# An antibody Fv against a helical face of a TIGR00725 family protein

A lysine on one helix of the target, a TIGR00725 family protein, lay against a phenylalanine of the starting antibody and beside one of its arginines. Around it spread a largely helical surface, rich in charged side chains and dotted with aromatic ones. The structures and outcomes described here are computer predictions of binding, and none was measured.

Target sequence: MRKVIVSIIGPSQPSKEVAETAYQVGKLVGARGWVLLSGGRTGVAEWASRGAKESGGLTVGVLPEATPESANPYIDIAIPSGMHEARNFIVVNAADAVIAIGTSFGTISEMAMALRIGKFMVGLHIPKPFILPVREVDSPEEAVSIVAEYLEGRKR

Starting Fv: VH: QVQLQQSGAELVRAGSSVKMSCKASGYTFTRHDINWVKQRPGQGLEWIGYIFPGNGDTSYNEKFKGKTTLTVDRSSSTAYMQLRSLTSEDAAVYFCARQPIQREGGKIGAMDSWGQGTTLTVSS VL: DIQMTQTTSSLSASLGDRVTISCRASQDVSNFVNWYQQKPDGTVKLLIYYASNLLSGVPSRFSGSGSGTDYSLTISNLEHEDIATYFCQQSFSFERTFGGGTKLEIK

The predicted pose of the binder on its target:
């Protein structure tokens, strides 16, 4: 049986509030036994990965570099892609669901990729107004609950 | 067997600094967090912050930013806490505690091994 | 900050009794609540993590329960060694916070 993969996307330099949200989402994802996937670097990726590890979850990072040394310390499995920014498609495409936390140019590009290829995505800390049609929620619990409902509905 | 051995009691003048230690044994020091907790006389427990010895990453309770610096010496498996600009409000017992972060630790968000505490007295 | 409130600051009970210590969080903490025991000599030990999981080596007369904002520690069949102060602590937010503690005395 293939494990559920939830991808976390967000800024590399988050505000304190965005970082805290990423940490809490990570704890909830890990507590559900889902694999947490990220770009494996700093910011939202790091905070979410730490949260997941503290709750016993498995963490995976798809790194832009060709070697694993740049992975944040909370990555269990580091995948050095060597694809630089192009690796962001792998992060999005591997997901069973995407949780976006905050925005940056890089995060917005990943959101656009997720929408373009039809990935289920939930957003936290999304500025208003926002040009992309992202399903917005108000709390980490809501985000993870909606993902869980989607994944249950997918079982045929 | 996990053990955290803290340095002895300190008596320090107000306005100066103090640095206390927490020596870890019985586990791989670089794989788990060291947290620090304050307990003023007759009061409860207050979280100060943590350090991850693997890379030196720290984070602090907002109340202790600017007051506290956490460091480690990996070669001696020792964590340090420095308090600066001491006042009578800093007089307390200070604990270090391990929080597992790797999957083999298994404990979700908990401080599973505590040091014996270091008593700090501040003189005027 | 998430505040953790233990409204009972001290509690007295007899040997063999069952007691329940309550802890309330200022917001939902999704079962990320831990319980610690501080003996009179000052030593601190973890008893319960993730609301209800008993740490290996802790007597089975200790149990934890709760969800959302309301959590409790139950001690059945009280023994003399249970004289201690008990603290709840949330770890859902990055900035951990402790309850004020409940001092248990045995008559």

Residues are numbered sequentially along each chain, rather than by an antibody convention. The lysine is target Lys27, and its neighbours were light Phe32 and light Arg96. Salt bridges joined light Arg96 to target Glu54, heavy Asp33 to target Arg50, and heavy Glu62 to target Lys16. Each trial made one mutation in the template, meaning the highest-ranking design up to that point.

## The heavy CDR3 loop

Trial 1 made heavy I108V and left predicted binding essentially unchanged. Ile108 had no consistent contact with the target. Valine, a carbon shorter but branched in the same way, formed a main-chain hydrogen bond with the backbone of target Glu54, while light Phe32 lost touch with target Ser55. The exchange brought no net benefit and was not kept.

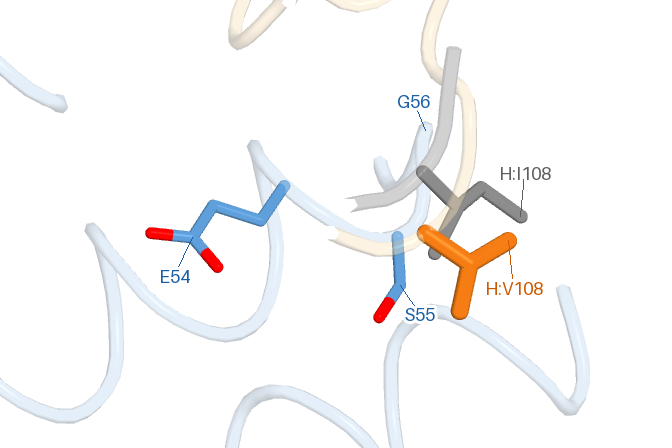
Heavy I108V near target Glu54, Ser55 and Gly56, with the old side chain gray, the new one orange and target residues blue. In every panel, a dashed line is a polar contact in that particular model; the description keeps to bonds found in a majority of the models.

In trial 2, heavy Q99L made predicted binding stronger. Glutamine had only grazed target Glu54, whereas leucine settled against it. Light Ser91 and Ser93 also gained hydrogen bonds, to target Lys27 and Glu20 respectively. A glutamate has a nonpolar stem beneath its charged tip, and leucine may suit that surface better than an amide does. This design became the template.

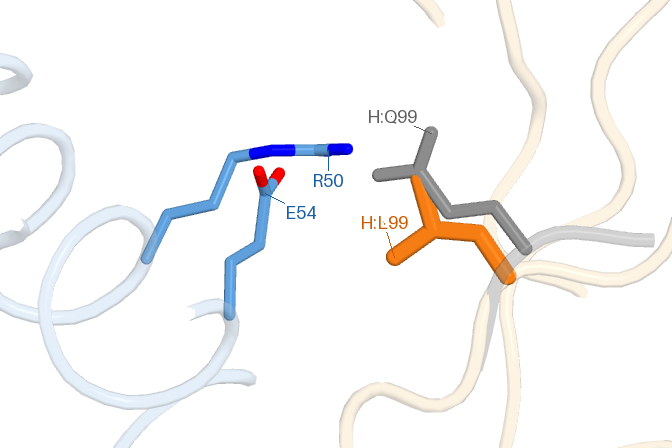
Heavy Q99L beside target Arg50 and Glu54.

## The light chain along the target helix

Trial 3, light F32S in CDR1, ranked lower. The phenylalanine had rested against target Lys27 and Ser55, but serine scarcely reached the lysine. Light Ser91 gained a backbone hydrogen bond to target Tyr23, while heavy-chain contacts with target Lys53, Glu54 and Tyr74 were lost. Removing the ring probably uncovered the lysine's hydrocarbon stem, and the mutation was dropped.

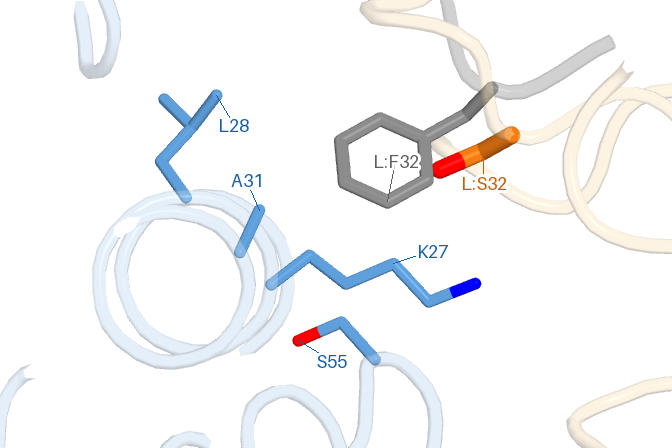
Light F32S with target Lys27, Leu28, Ala31 and Ser55.

Light S91R, in trial 4, was predicted to be severely harmful. This CDR3 serine had hydrogen-bonded to target Lys27 through both backbone and side chain. With arginine, the complex could not be modelled reliably, so there were no new contacts to interpret. A long, positive side chain beside the lysine plausibly brought both crowding and repulsion. Serine stayed.

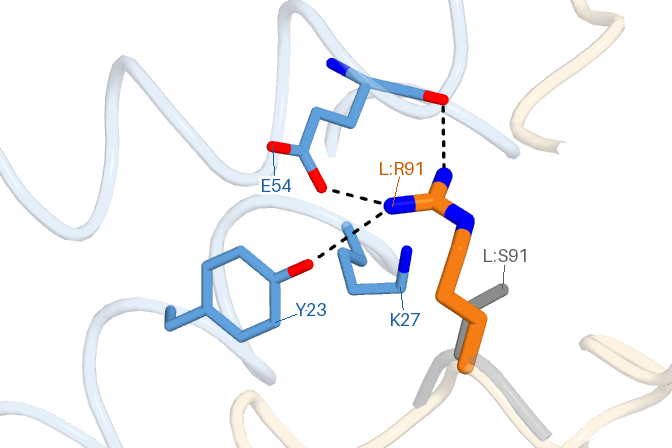
Light S91R with target Tyr23, Lys27 and Glu54.

With light F32L in trial 5, predicted binding was much weaker. Leucine still lay against target Lys27 but no longer met Ser55, and contacts elsewhere with target Arg50, Gly56 and Tyr74 disappeared. Since leucine fared worse than serine, hydrophobicity alone cannot explain the preference for phenylalanine. A flat aromatic face may fit the lysine in a way that a branched chain cannot. The template kept its ring.

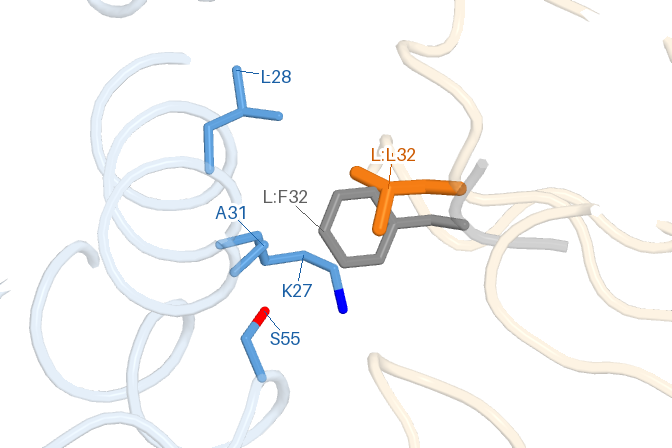
Light F32L with target Lys27, Leu28, Ala31 and Ser55.

Trial 6 introduced light F94Y in CDR3, which was predicted to be harmless. Phe94 had touched target Tyr23, Trp47 and Arg50, with a backbone hydrogen bond to Glu20. Tyrosine preserved that bond and the aromatic contacts, but leaned on Glu20 instead of Arg50. Heavy Tyr50 lost its hydrogen bond to target Tyr74. The added hydroxyl found no bonding partner and was not adopted.

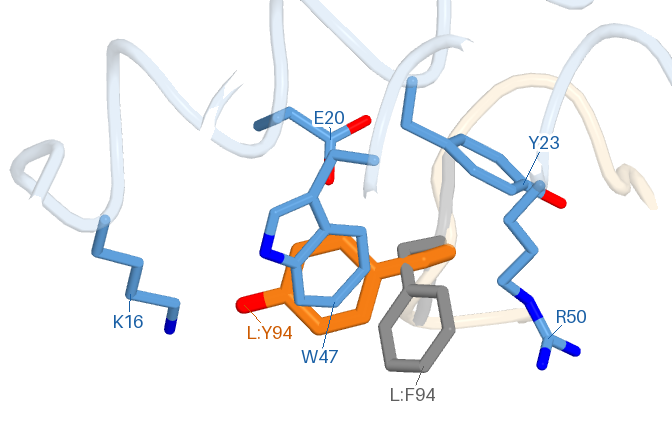
Light F94Y among target Lys16, Glu20, Tyr23, Trp47 and Arg50.

At the adjacent position, light S93E in trial 7 ranked level with the template. Serine's hydrogen bond to target Glu20 gave way to a close approach of like charges, and the side-chain bonds from light Ser91 to target Lys27 and heavy Tyr50 to target Tyr74 also went. These contacts do not explain the tolerance, though they suggest that the lost bonds mattered little. Serine was retained.

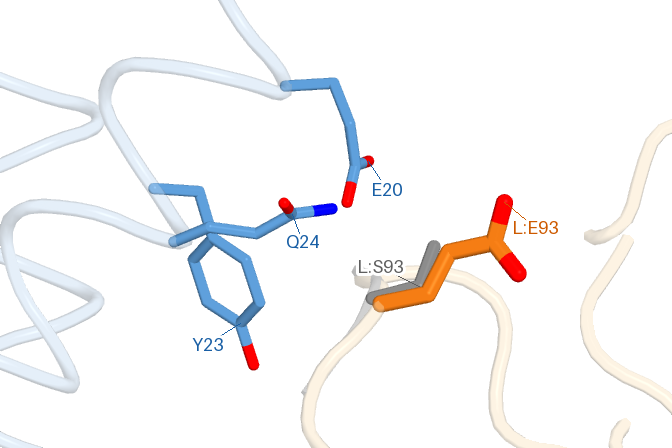
Light S93E near target Glu20, Tyr23 and Gln24.

Trial 8, light F94I, was predicted to be helpful. Isoleucine kept the backbone bond to target Glu20 and nestled against Glu20, Tyr23 and Trp47, giving up phenylalanine's contact with Arg50. Heavy Tyr50 again lost its bond to target Tyr74. Tyrosine had shown the same pattern without a gain, so the contacts alone do not explain the result. The compact side chain may simply fit better against the target's rings. The new template carried heavy Q99L and light F94I.

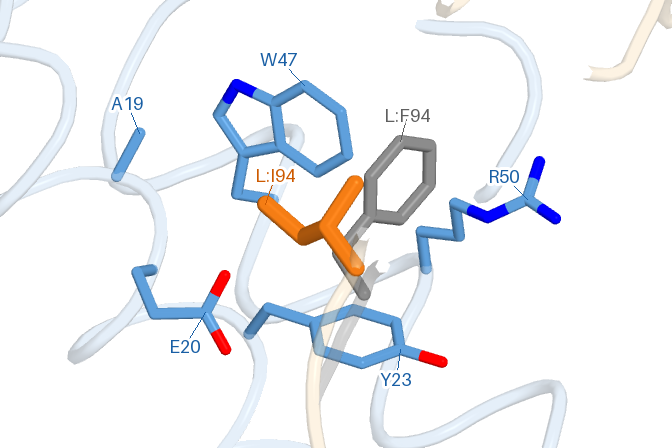
Light F94I among target Ala19, Glu20, Tyr23, Trp47 and Arg50.

## Heavy CDR2 and the proline-tyrosine loop

Heavy F52I made no appreciable difference to predicted binding in trial 9. Phenylalanine had covered target Pro73, and isoleucine touched both Pro73 and Tyr74. Heavy Asp33 no longer sat near the like charge of target Glu54, but heavy Gln102 lost its hydrogen bond to the Pro73 backbone. This loop seemed to accept either nonpolar shape, and the template was left alone.

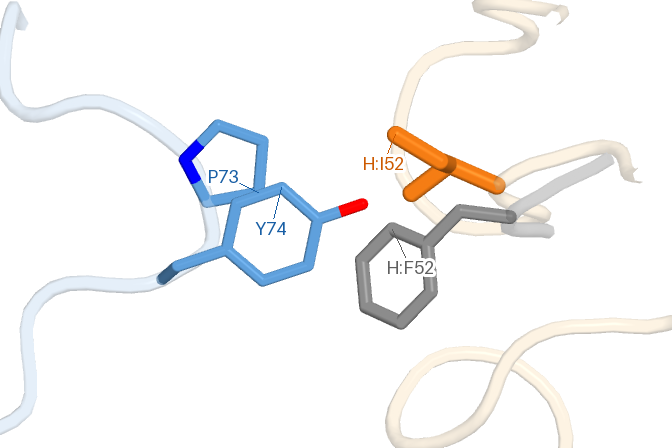
Heavy F52I against target Pro73 and Tyr74.

In trial 10, heavy N55D ranked neither higher nor lower. Asparagine had just brushed target Pro73. Aspartate made fuller contact but placed a negative charge near target Glu46. Heavy Phe52 and Asp57 gained contacts with target Tyr74, while heavy Gln102 lost its bond to Pro73. Gains and costs may have cancelled, and the mutation was set aside.

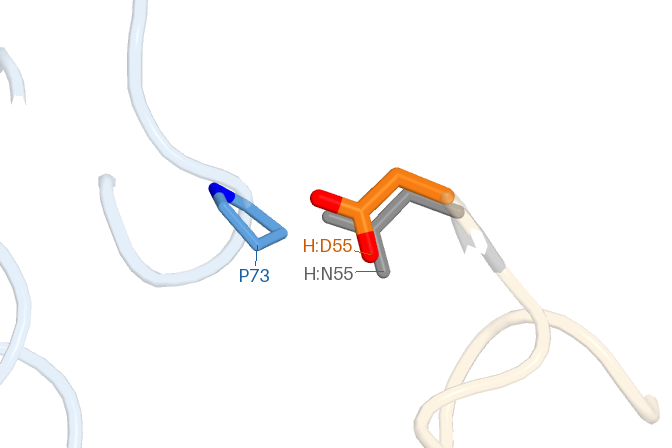
Heavy N55D next to target Pro73.

## The rim near target Gly56 and Ala31

Trial 11 tested heavy G106L in CDR3, and predicted binding held steady. Glycine had made only glancing contact with target Gly56, and leucine had no lasting partner, although heavy Phe52 gained contact with target Tyr74. A hydrophobic side chain presumably adds little when it has no surface to cover. Glycine remained.

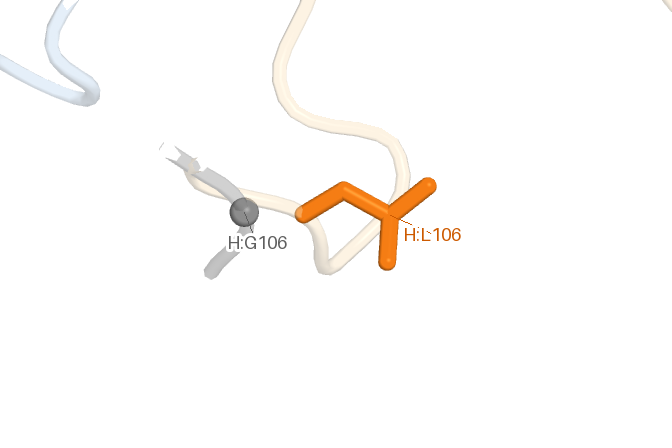
Heavy G106L, with no target residue close enough to be drawn.

Light Y50L, in CDR2, weakened predicted binding in trial 12 and was discarded. Tyrosine had only skimmed target Ala31, and leucine made no consistent contact. Heavy Gln102 lost its bond to target Pro73, while light Arg96 no longer lay near the like charge of target Arg50. So faint a direct contact hardly explains the decline, and the tyrosine may instead support neighbouring antibody loops.

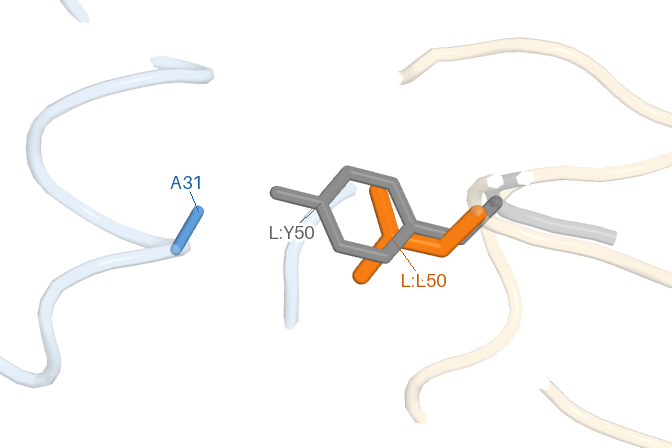
Light Y50L near target Ala31.

## The surface around target Lys27 and Glu54

Heavy I108G ranked higher in trial 13. Where isoleucine had lacked a stable partner, the glycine backbone hydrogen-bonded to target Lys27 and to the backbone of Glu54. Light Arg96 also ceased to lie close to target Arg50. Valine had made the Glu54 bond without benefit, which points to the Lys27 bond as the useful addition. Isoleucine and valine both branch next to the backbone and may hinder the conformation it requires. Heavy I108G joined the template.

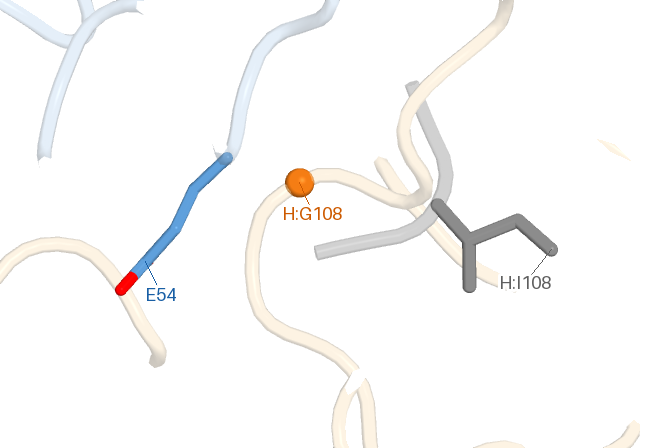
Heavy I108G near target Glu54, with the old binder laid onto the new pose.

Trial 14, light F32I, was predicted to be very harmful. Like phenylalanine, isoleucine rested on target Lys27. Heavy Ile101 even gained contact with target Lys53, and light Tyr50 gained a hydrogen bond to target Ser55. The contacts do not account for the loss, but the serine and leucine results support the inference that the aromatic ring itself matters. Phe32 was kept.

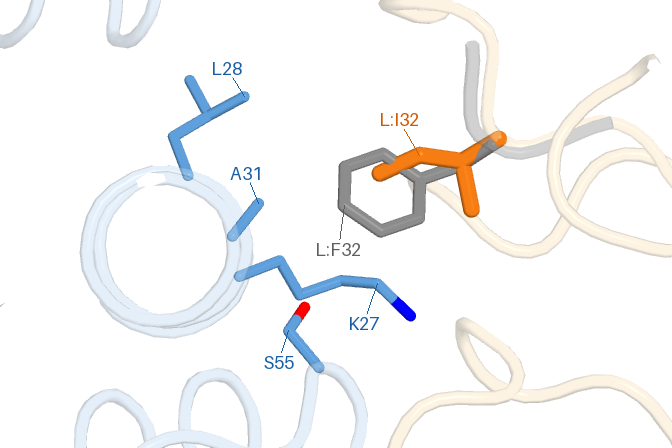
Light F32I with target Lys27, Leu28, Ala31 and Ser55.

In trial 15, light F92G in CDR3 ranked far lower and was rejected. The ring had spanned target Gln24, Leu28 and Glu141, whereas glycine only grazed Tyr23, Gln24 and Lys27. The antibody shifted on the target, losing the hydrogen bonds from heavy Gly108 to target Lys27 and heavy Gln102 to target Pro73. Phe92 therefore appeared to anchor the whole arrangement, although glycine's flexibility may also have unsettled the loop.

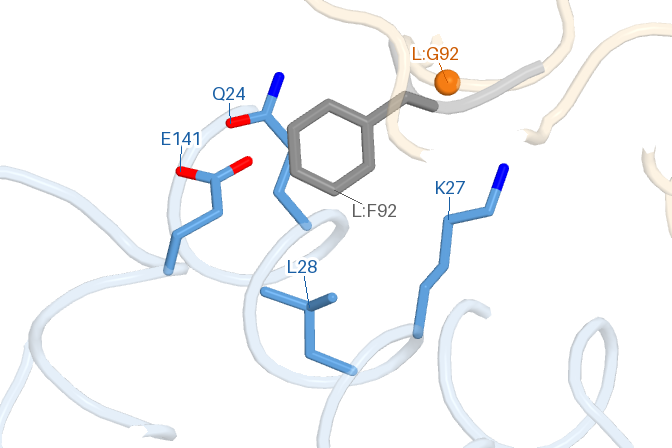
Light F92G with target Gln24, Lys27, Leu28 and Glu141.

Heavy G108Y, in trial 16, was predicted to be harmless. Tyrosine preserved glycine's backbone bonds to target Lys27 and Glu54 and added contacts with Ala31 and Ser55. Heavy Ile101 gained contact with target Lys53, and heavy Arg103 with target Gly56 and Gly57, while heavy Gln102 lost its bond to target Pro73. Small size was evidently unnecessary at position 108. What glycine and tyrosine shared was the backbone bonding and the absence of a branch at the beta carbon. With no gain from tyrosine, glycine stayed.

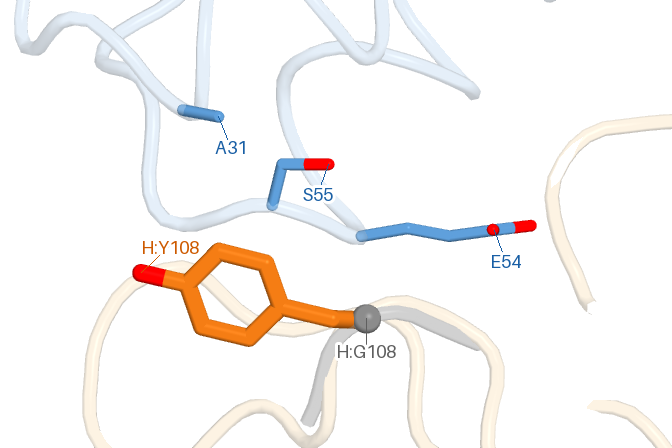
Heavy G108Y beside target Ala31, Glu54 and Ser55.

Trial 17 made heavy K107Q, with no real change in predicted binding. The lysine had made only marginal contact with target Glu54, and glutamine formed a backbone-to-backbone hydrogen bond with it. The positive charge seemed dispensable, consistent with its having formed no salt bridge. The mutation was not carried forward.

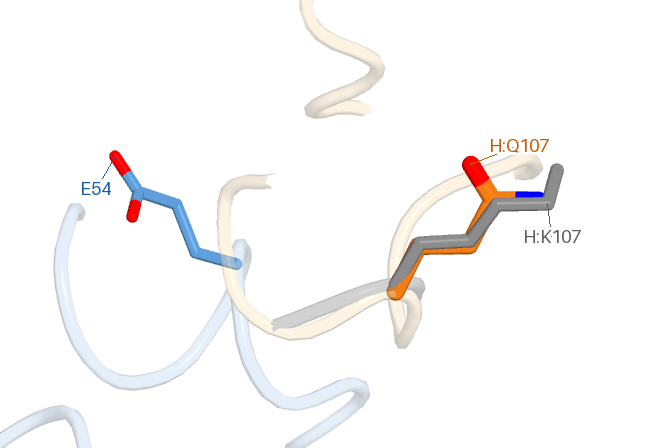
Heavy K107Q near target Glu54.

## The resulting interface

The best design combined heavy Q99L, heavy I108G and light F94I. It ranked far higher than the starting Fv, and its interface was predicted with confidence.

Final Fv: VH: QVQLQQSGAELVRAGSSVKMSCKASGYTFTRHDINWVKQRPGQGLEWIGYIFPGNGDTSYNEKFKGKTTLTVDRSSSTAYMQLRSLTSEDAAVYFCARLPIQREGGKGGAMDSWGQGTTLTVSS VL: DIQMTQTTSSLSASLGDRVTISCRASQDVSNFVNWYQQKPDGTVKLLIYYASNLLSGVPSRFSGSGSGTDYSLTISNLEHEDIATYFCQQSFSIERTFGGGTKLEIK

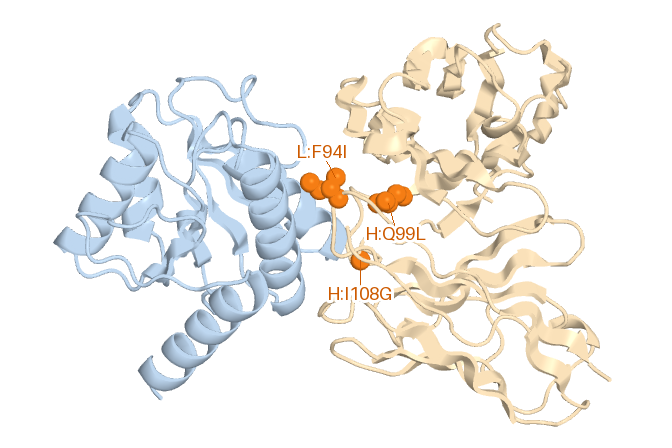
The whole final complex, with the target pale blue, the binder pale orange and the side chains that differ from the start as orange spheres.

The predictions favored a binder built around target Lys27 and Glu54. At Lys27, they preferred an aromatic ring at light 32, a small serine at light 91, and a backbone hydrogen bond from heavy 108, where glycine and tyrosine both served. Against Glu54, leucine at heavy 99 outranked glutamine. Along the same helix as the lysine, they favored phenylalanine at light 92 over target Gln24 and Leu28, and isoleucine rather than a ring at light 94, against target Tyr23 and Trp47.

The salt bridges from light Arg96, heavy Asp33 and heavy Glu62 persisted, but their importance was never tested directly. Heavy 52, 55, 106 and 107 and light 93 each tolerated the one substitution tried, and added contacts often brought no predicted gain.

The choices the predictions disfavored were serine or a branched aliphatic residue at light 32, arginine at light 91, removal of the ring at light 50 or light 92, and isoleucine or valine at heavy 108.